The binder covered a mostly helical surface on a TerB family tellurite resistance protein from Sphingobacteriaceae. On this surface, exposed isoleucines and a tryptophan lay among several arginines and many acidic side chains, some of them on loops.

Target sequence: MLKRDSLTAQMQQLSHTLAKVKRLIIEDHEPKALEEVIYTLEHYYGTSQKALVAISTDVFMDQIREQAYKAEELNMLAAFLDELAGLNDDEETRKNLWAKVIALYDFIEEEFQTLSFDHIARRNILVRALGME

Starting minibinder, 71 residues: SLTYEDIADDLEKYKDVIGDPELVKILEKVVKIYIRRLEPAEVIREKLKKIVKNVKENGANRQAILELLRQ

Co-folded model of the target and the binder:
């Protein structure tokens, strides 16, 4: 019997995918990077860019609270949403997704008291960019 | 404090050092991507410095530049 669904193995797979996304972006393969992000959101998190953009940050966070994700899963979700935002040319789509990234980091800090310095710094950059200070 | 305009100025200066027009295009595109993604200007500057140092020491090499950008 394999431990194919262990949290550690799943987070390692997501981490490898995130690294691949970042590499594809640098190599000017943004359509392929987008495909990887969308696949991950659909198959691990059960959502899509269309679904995410269609709902408010409050509705999104209600859905997150219902899912009982671990801190690591939420950190990876925030990372993939941040990549998705950066892959969009549309400013309003970027802001919509970045607001959700901010909310995820706030939730991780509130619920788990485990937000890294890198994520705190990123959250502050996004907050300033969206005028949410 | 360091701005994205400072990064654009750096890149103009580095075009002569790099020399290869295709590699200059790659760097310009990647810098635009970093700015769109709100990467800190300090991070972008450090990456450009590493690339220029590599080019001065080893000559312009596409794969080496891409590897440095991925770090």
């Amino acid at each position: 019997m394999l431990k194919r669904d262990s949290l550690t193995a799943q987070m390692q797979q997501l981490s490898h995918t995130l690294a691949k996304v970042k590499r594809l972006i640098i190599e000017d393969h943004e359509p392929k990077a987008l495909e990887e992000v969308i696949y991950t959101l659909e198959h691990y998190y059960g959502t899509s860019q269309k679904a995410l953009v269609a709902i408010s940050t409050d509705v999104f966070m209600d859905q997150i609270r219902e899912q009982a994700y671990k801190a690591e899963e939420l950190n990876m979700l925030a990372a993939f949403l941040d990549e998705l935002a950066g892959l969009n040319d549309d400013e309003e789509t970027r802001k919509n997704l970045w607001a959700k990234v901010i909310a995820l980091y706030d939730f991780i800090e509130e619920e788990f008291q485990t937000l890294s310095f890198d994520h705190i710094a990123r959250r502050n950059i996004l907050v300033r960019a969206l005028g949410m200070e | 404090s360091l701005t994205y305009e400072d990064i654009a100025d750096d890149l103009e200066k580095y075009k002569d050092v790099i020399g290869d027009p295709e590699l200059v295009k790659i760097l310009e595109k990647v810098v635009k991507i970093y700015i769109r993604r709100l990467e800190p200007a300090e991070v972008i500057r450090e990456k450009l410095k590493k690339i220029v140092k590599n080019v001065k020491e080893n000559g312009a090499n596409r794969q080496a530049i891409l590897e440095l950008l991925r770090q």

All structures were predicted, and each effect came from comparing computed interfaces, with nothing measured. Every variant was made from, and compared with, the best design at that point, called the template.

## Variant 1: L38A

Computed binding went up with L38A, in the binder loop after helix 2. The leucine had rested against target W98 and I125, with its backbone hydrogen-bonded to target R122. Alanine kept only the W98 contact, but binder R36 gained a backbone hydrogen bond to target R94. Binder R37 gained a salt bridge to target D82, although it also came near the like charge of R122. The smaller side chain may have let these arginines settle more favorably. L38A was carried forward.

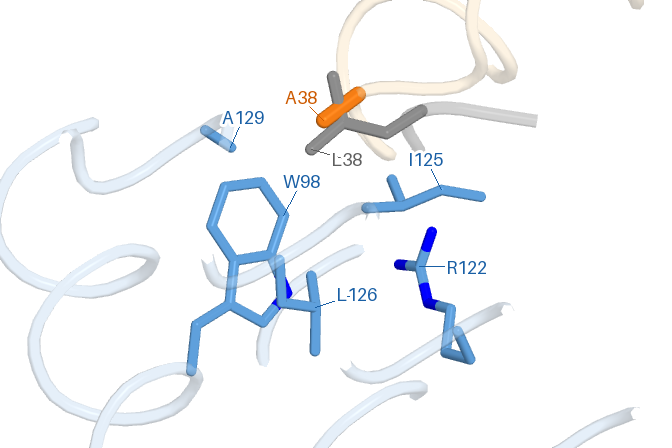
L38A beside target W98, R122 and I125, with the old side chain in gray, the new one in orange and target residues in blue. Each close-up shows one of several predicted models, with close polar atoms joined by dashes; the text counts only contacts that most of the models share.

## Variant 2: A38E

At the same loop position, A38E had a strongly negative predicted effect. Glutamate still touched target W98 and also reached A129, but binder R36 lost its backbone hydrogen bond to target R94. Since alanine outperformed both leucine and glutamate, the site probably suited a small residue, and a charge beside nonpolar groups may have added to the cost.

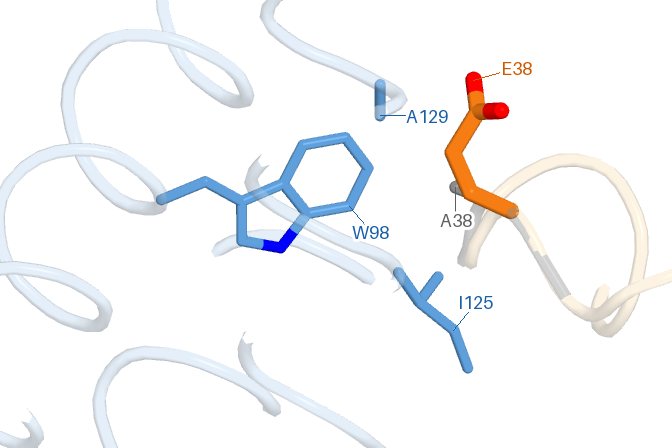
A38E with target W98, I125 and A129.

## Variant 3: V31R

V31R, in helix 2, lowered computed binding. Neither residue made a consistent contact with the target, yet binder R36 lost both its packing and its backbone hydrogen bond with target R94. The effect was presumably indirect, perhaps through a shift in how the helix sat.

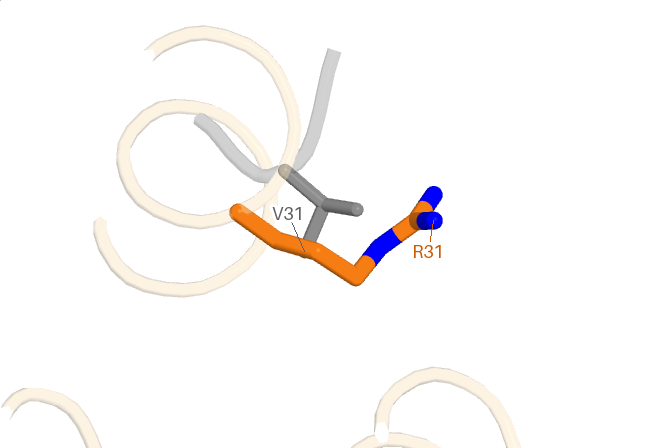
V31R, with no target residue near enough to be drawn.

## Variant 4: R37F

Computed binding fell sharply with R37F, at the end of helix 2. The arginine had formed salt bridges with target D82 and E83 and a backbone hydrogen bond to target R122. With phenylalanine, the binder could not be placed reliably, so its new contacts were unknown. Leaving the acidic pair without a positive partner was a likely cause.

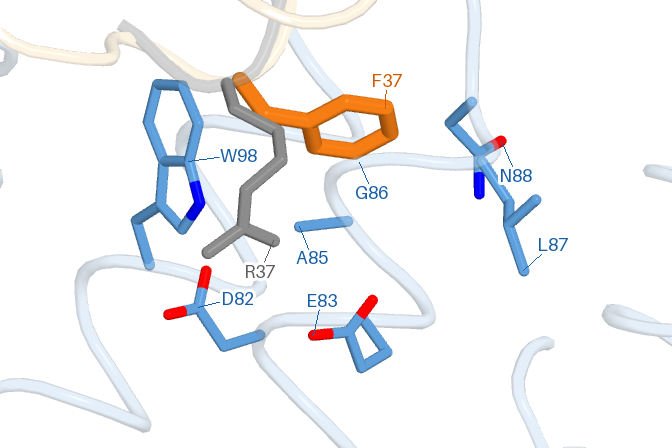
R37F laid onto the template's pose, near target D82, E83, G86 and W98.

## Variant 5: R37Y

The predicted effect of R37Y was strongly negative. Tyrosine adds a hydroxyl that can hydrogen-bond, but it has no positive charge to replace the arginine's pairing with target D82 and E83. The binder's position was again uncertain, suggesting that a polar ring was no substitute.

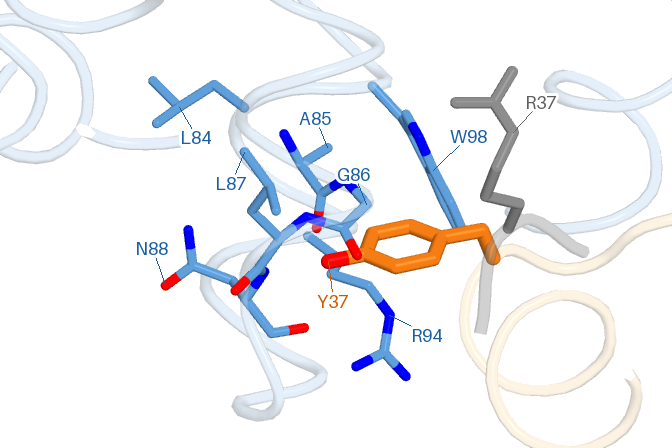
R37Y superimposed on the template's pose, near target G86, R94 and W98.

## Variant 6: R36Y

One residue earlier in helix 2, R36Y sent computed binding far down. The arginine had paired with target E30 and D89, hydrogen-bonded to the backbone of G86 and lain against G86 and R94. Tyrosine merely rested on D89. Elsewhere, binder L66 met target I26, while binder R70 lost its salt bridge to target E27. The ring apparently could not replace a polar network linking separate stretches of the target.

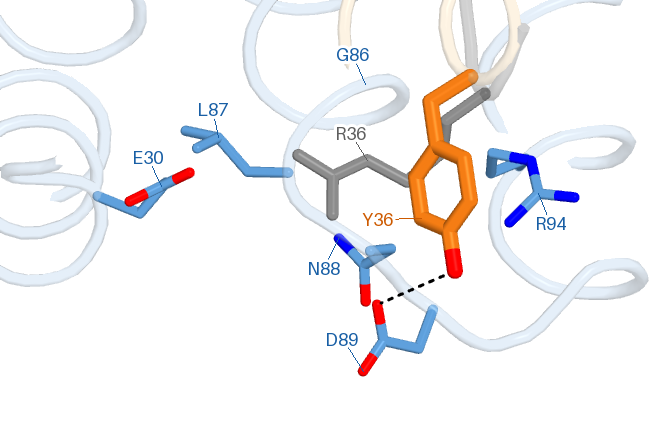
R36Y among target E30, G86, D89 and R94.

## Variant 7: R37E

The charge reversal R37E caused a large drop in computed binding. No dependable arrangement of the complex emerged. In the template's geometry, glutamate would have faced target D82 and E83, probably turning attraction into repulsion. Along with the aromatic variants, this pointed to a need for positive charge here.

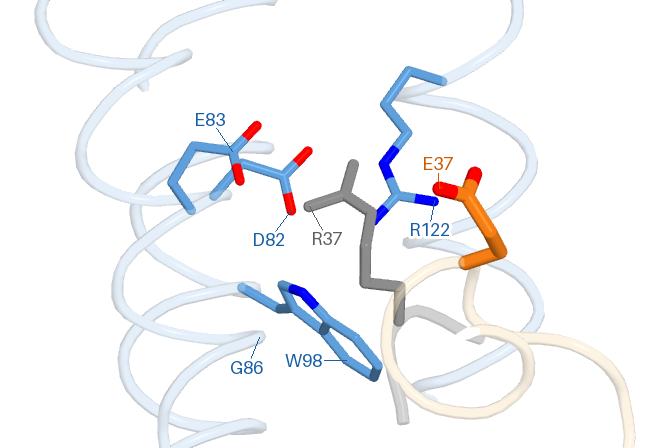
R37E with target D82, E83 and R122.

## Variant 8: P40A

For P40A, in the loop after helix 2, the predicted effect was strongly negative. Proline had sat against target I125, whereas the alanine variant gave no trustworthy placement. Because proline restricts the backbone, it may have held the loop in shape as well as supplying a nonpolar contact.

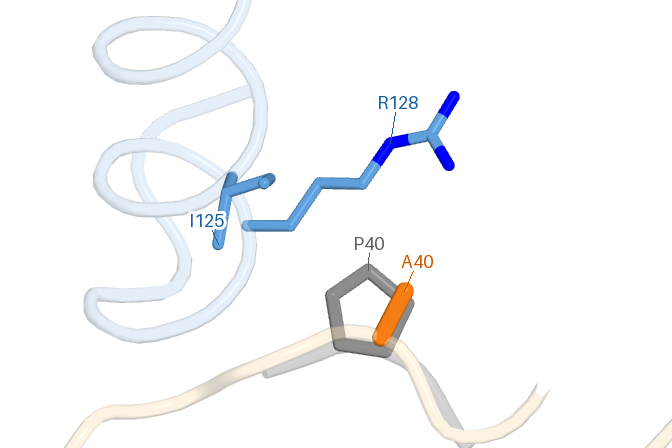
P40A near target I125 and R128.

## Variant 9: R36L

Computed binding went down steeply with R36L in helix 2. The model could not settle on how this variant met the target. Leucine can reproduce neither the arginine's salt bridges to target E30 and D89 nor its hydrogen bond to the G86 backbone. As with tyrosine, loss of that network was the likely explanation.

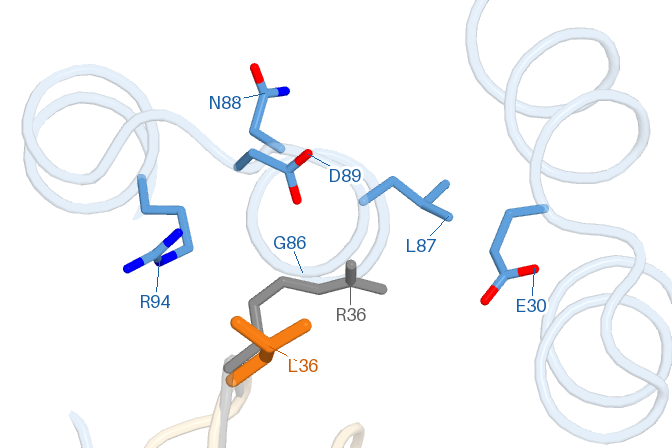
R36L with target E30, G86, D89 and R94.

## Variant 10: I33V

I33V, in helix 2, left computed binding about level. Valine preserved the contact with target I25, and binder K29 picked up one with target E30. The shorter branched side chain seemed sufficient, but the template kept isoleucine.

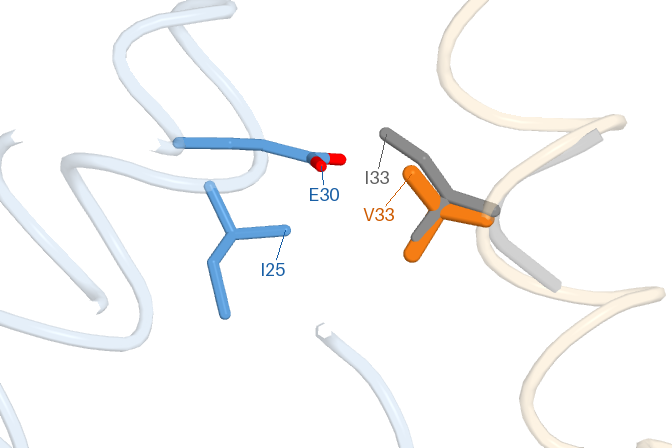
I33V beside target I25 and E30.

## Variant 11: Y34F

The predicted effect of Y34F, in helix 2, was neutral. Tyrosine had touched target I26 in the starting design but had no stable contact in this template, and phenylalanine only grazed that residue. Binder L66 gained a contact with target I26 while binder R70 lost its salt bridge to target E27, changes that may have offset each other. The template stayed as it was.

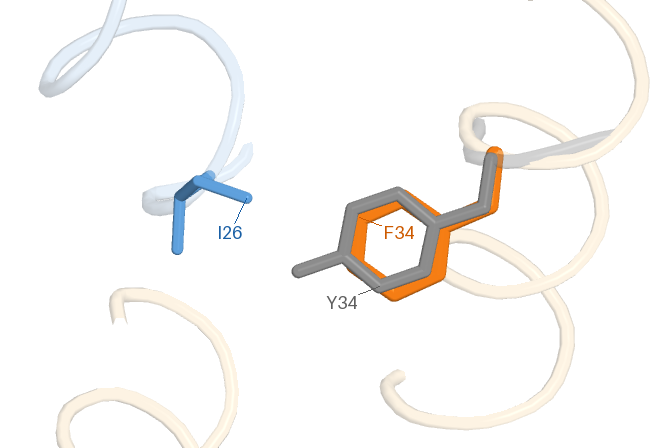
Y34F near target I26.

## Variant 12: I26H

The mutation I26H, in the binder's helix 2, raised computed binding. The binder's isoleucine had made no lasting contact. Histidine hydrogen-bonded to the backbone of the target's own I26 and lay against target E27 and D28, so a polar ring appeared to suit this acidic helix end. Binder I33 also reached target E30 and binder L66 reached target I26, although binder R36 came close to the like charge of target R94. I26H joined L38A in the template.

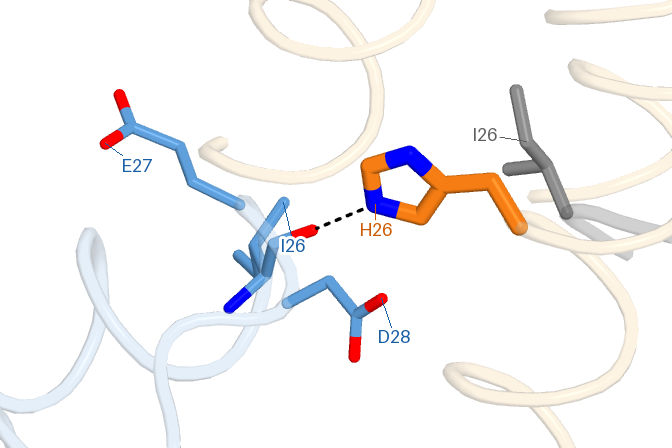
Binder mutation I26H with target I26, E27 and D28.

## Variant 13: Y34F

Applied to the template carrying H26, Y34F had a positive predicted effect. Tyrosine had only brushed target I26, whereas phenylalanine packed against it, a natural match of nonpolar side chains. The same mutation had been neutral before, so H26 may have positioned the helix to let the ring engage. Y34F was carried forward.

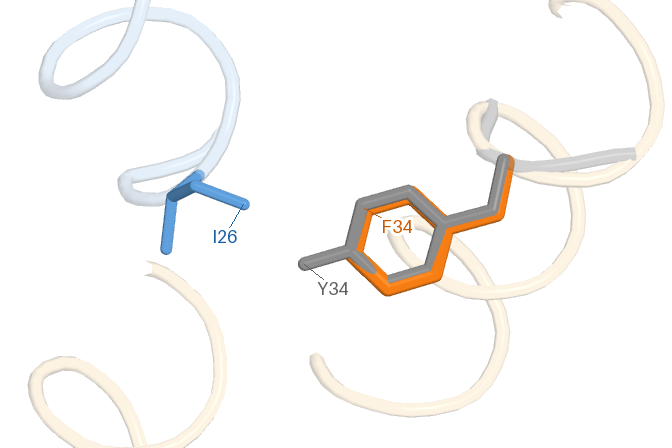
Y34F alongside target I26.

## Variant 14: N61D

Computed binding was essentially unchanged by N61D, in a binder loop. Neither asparagine nor aspartate engaged the target consistently, which probably explained why the added charge mattered little. The template retained N61.

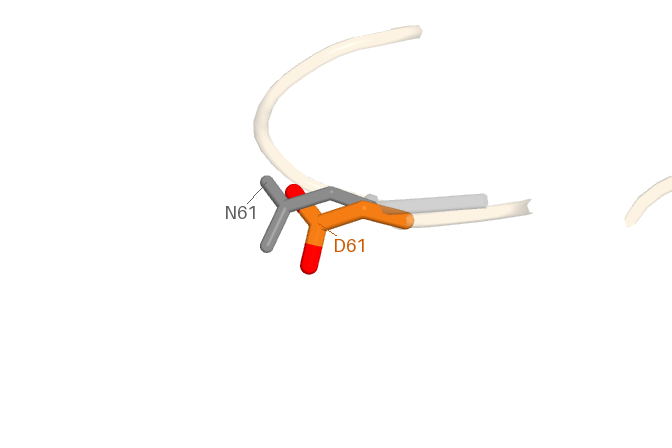
N61D, with no target residue within drawing range.

## Variant 15: A60P

In the same loop, A60P made no appreciable difference to computed binding. The position had no regular target partner before or after. The loop seemed to tolerate a more rigid residue, but the mutation was not kept.

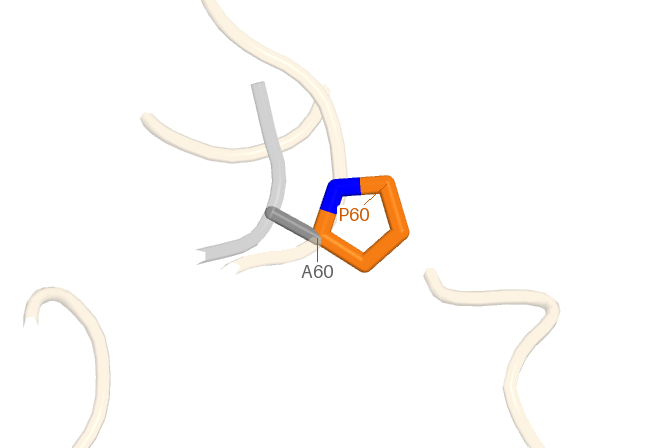
A60P, too far from the target for any of its residues to appear.

## Variant 16: I33V

With H26 and F34 in place, I33V had a neutral predicted effect. Valine held on to target I25 but lost target E30, while binder R36 regained its backbone hydrogen bond to target R94. Either branched residue apparently served on both templates, and isoleucine stayed.

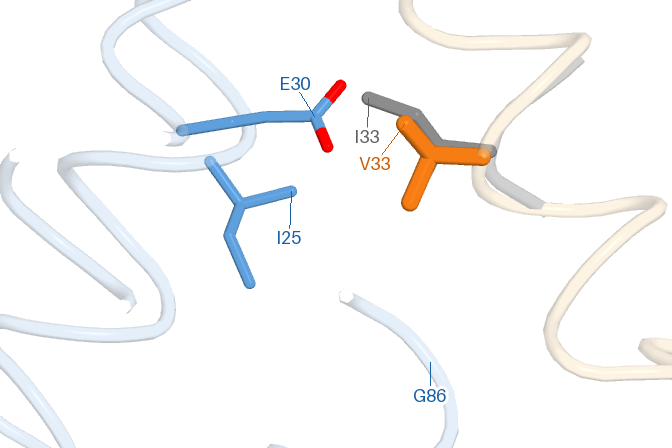
I33V with target I25, E30 and G86.

## Variant 17: E39M

Computed binding held steady with E39M, in the loop after helix 2. Glutamate had formed a salt bridge with target R122, and methionine made no persistent contact. That bridge seemed to contribute little, as is common for charge pairs exposed to water. The mutation was not adopted.

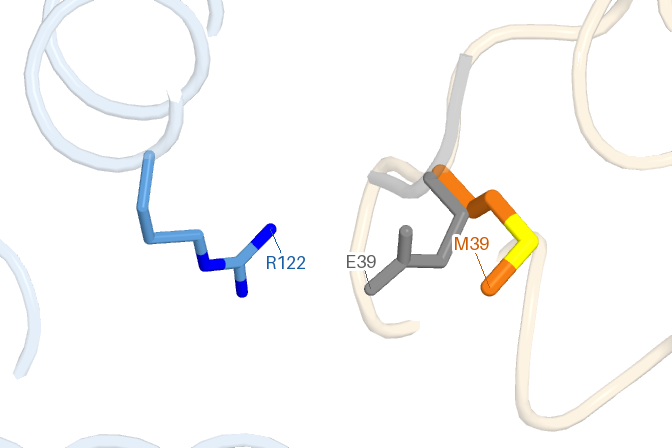
E39M near target R122.

## The resulting design

The best design combined L38A, I26H and Y34F, and its computed binding was far above that of the start, with a confidently predicted interface.

Final sequence: SLTYEDIADDLEKYKDVIGDPELVKHLEKVVKIFIRRAEPAEVIREKLKKIVKNVKENGANRQAILELLRQ

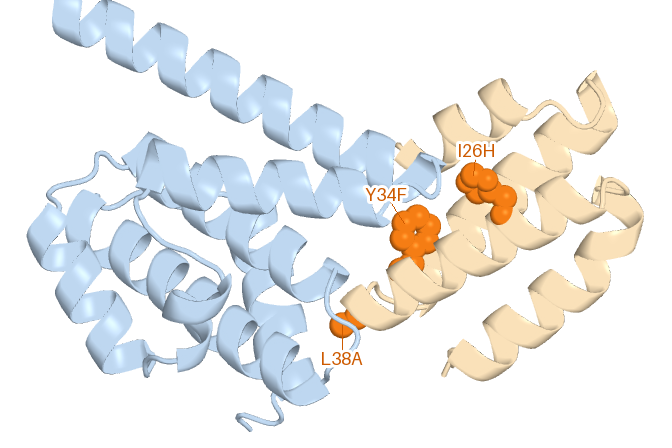
The whole final complex, with the target in pale blue, the binder in pale orange and side chains that differ from the start as orange spheres.

## What the target wanted from a binder

The predictions favored arginines at binder positions 36 and 37, the first pairing with target E30 and D89 and the second with target D82 and E83. They also favored nonpolar cover for the exposed isoleucines. Binder V30, F34, L66 and L69 gathered around target I26, though only position 34 of these was varied, and either isoleucine or valine at binder position 33 covered target I25. Histidine at binder position 26 added a hydrogen bond to the target backbone, and F34 helped only once it was present.

In the loop after helix 2, the predictions preferred a small alanine at 38 and proline at 40, while the salt bridge from 39 was dispensable. They argued against uncharged replacements for either arginine, glutamate at 37 or 38, alanine at 40 and arginine at 31, even though that last position made no consistent contact with the target.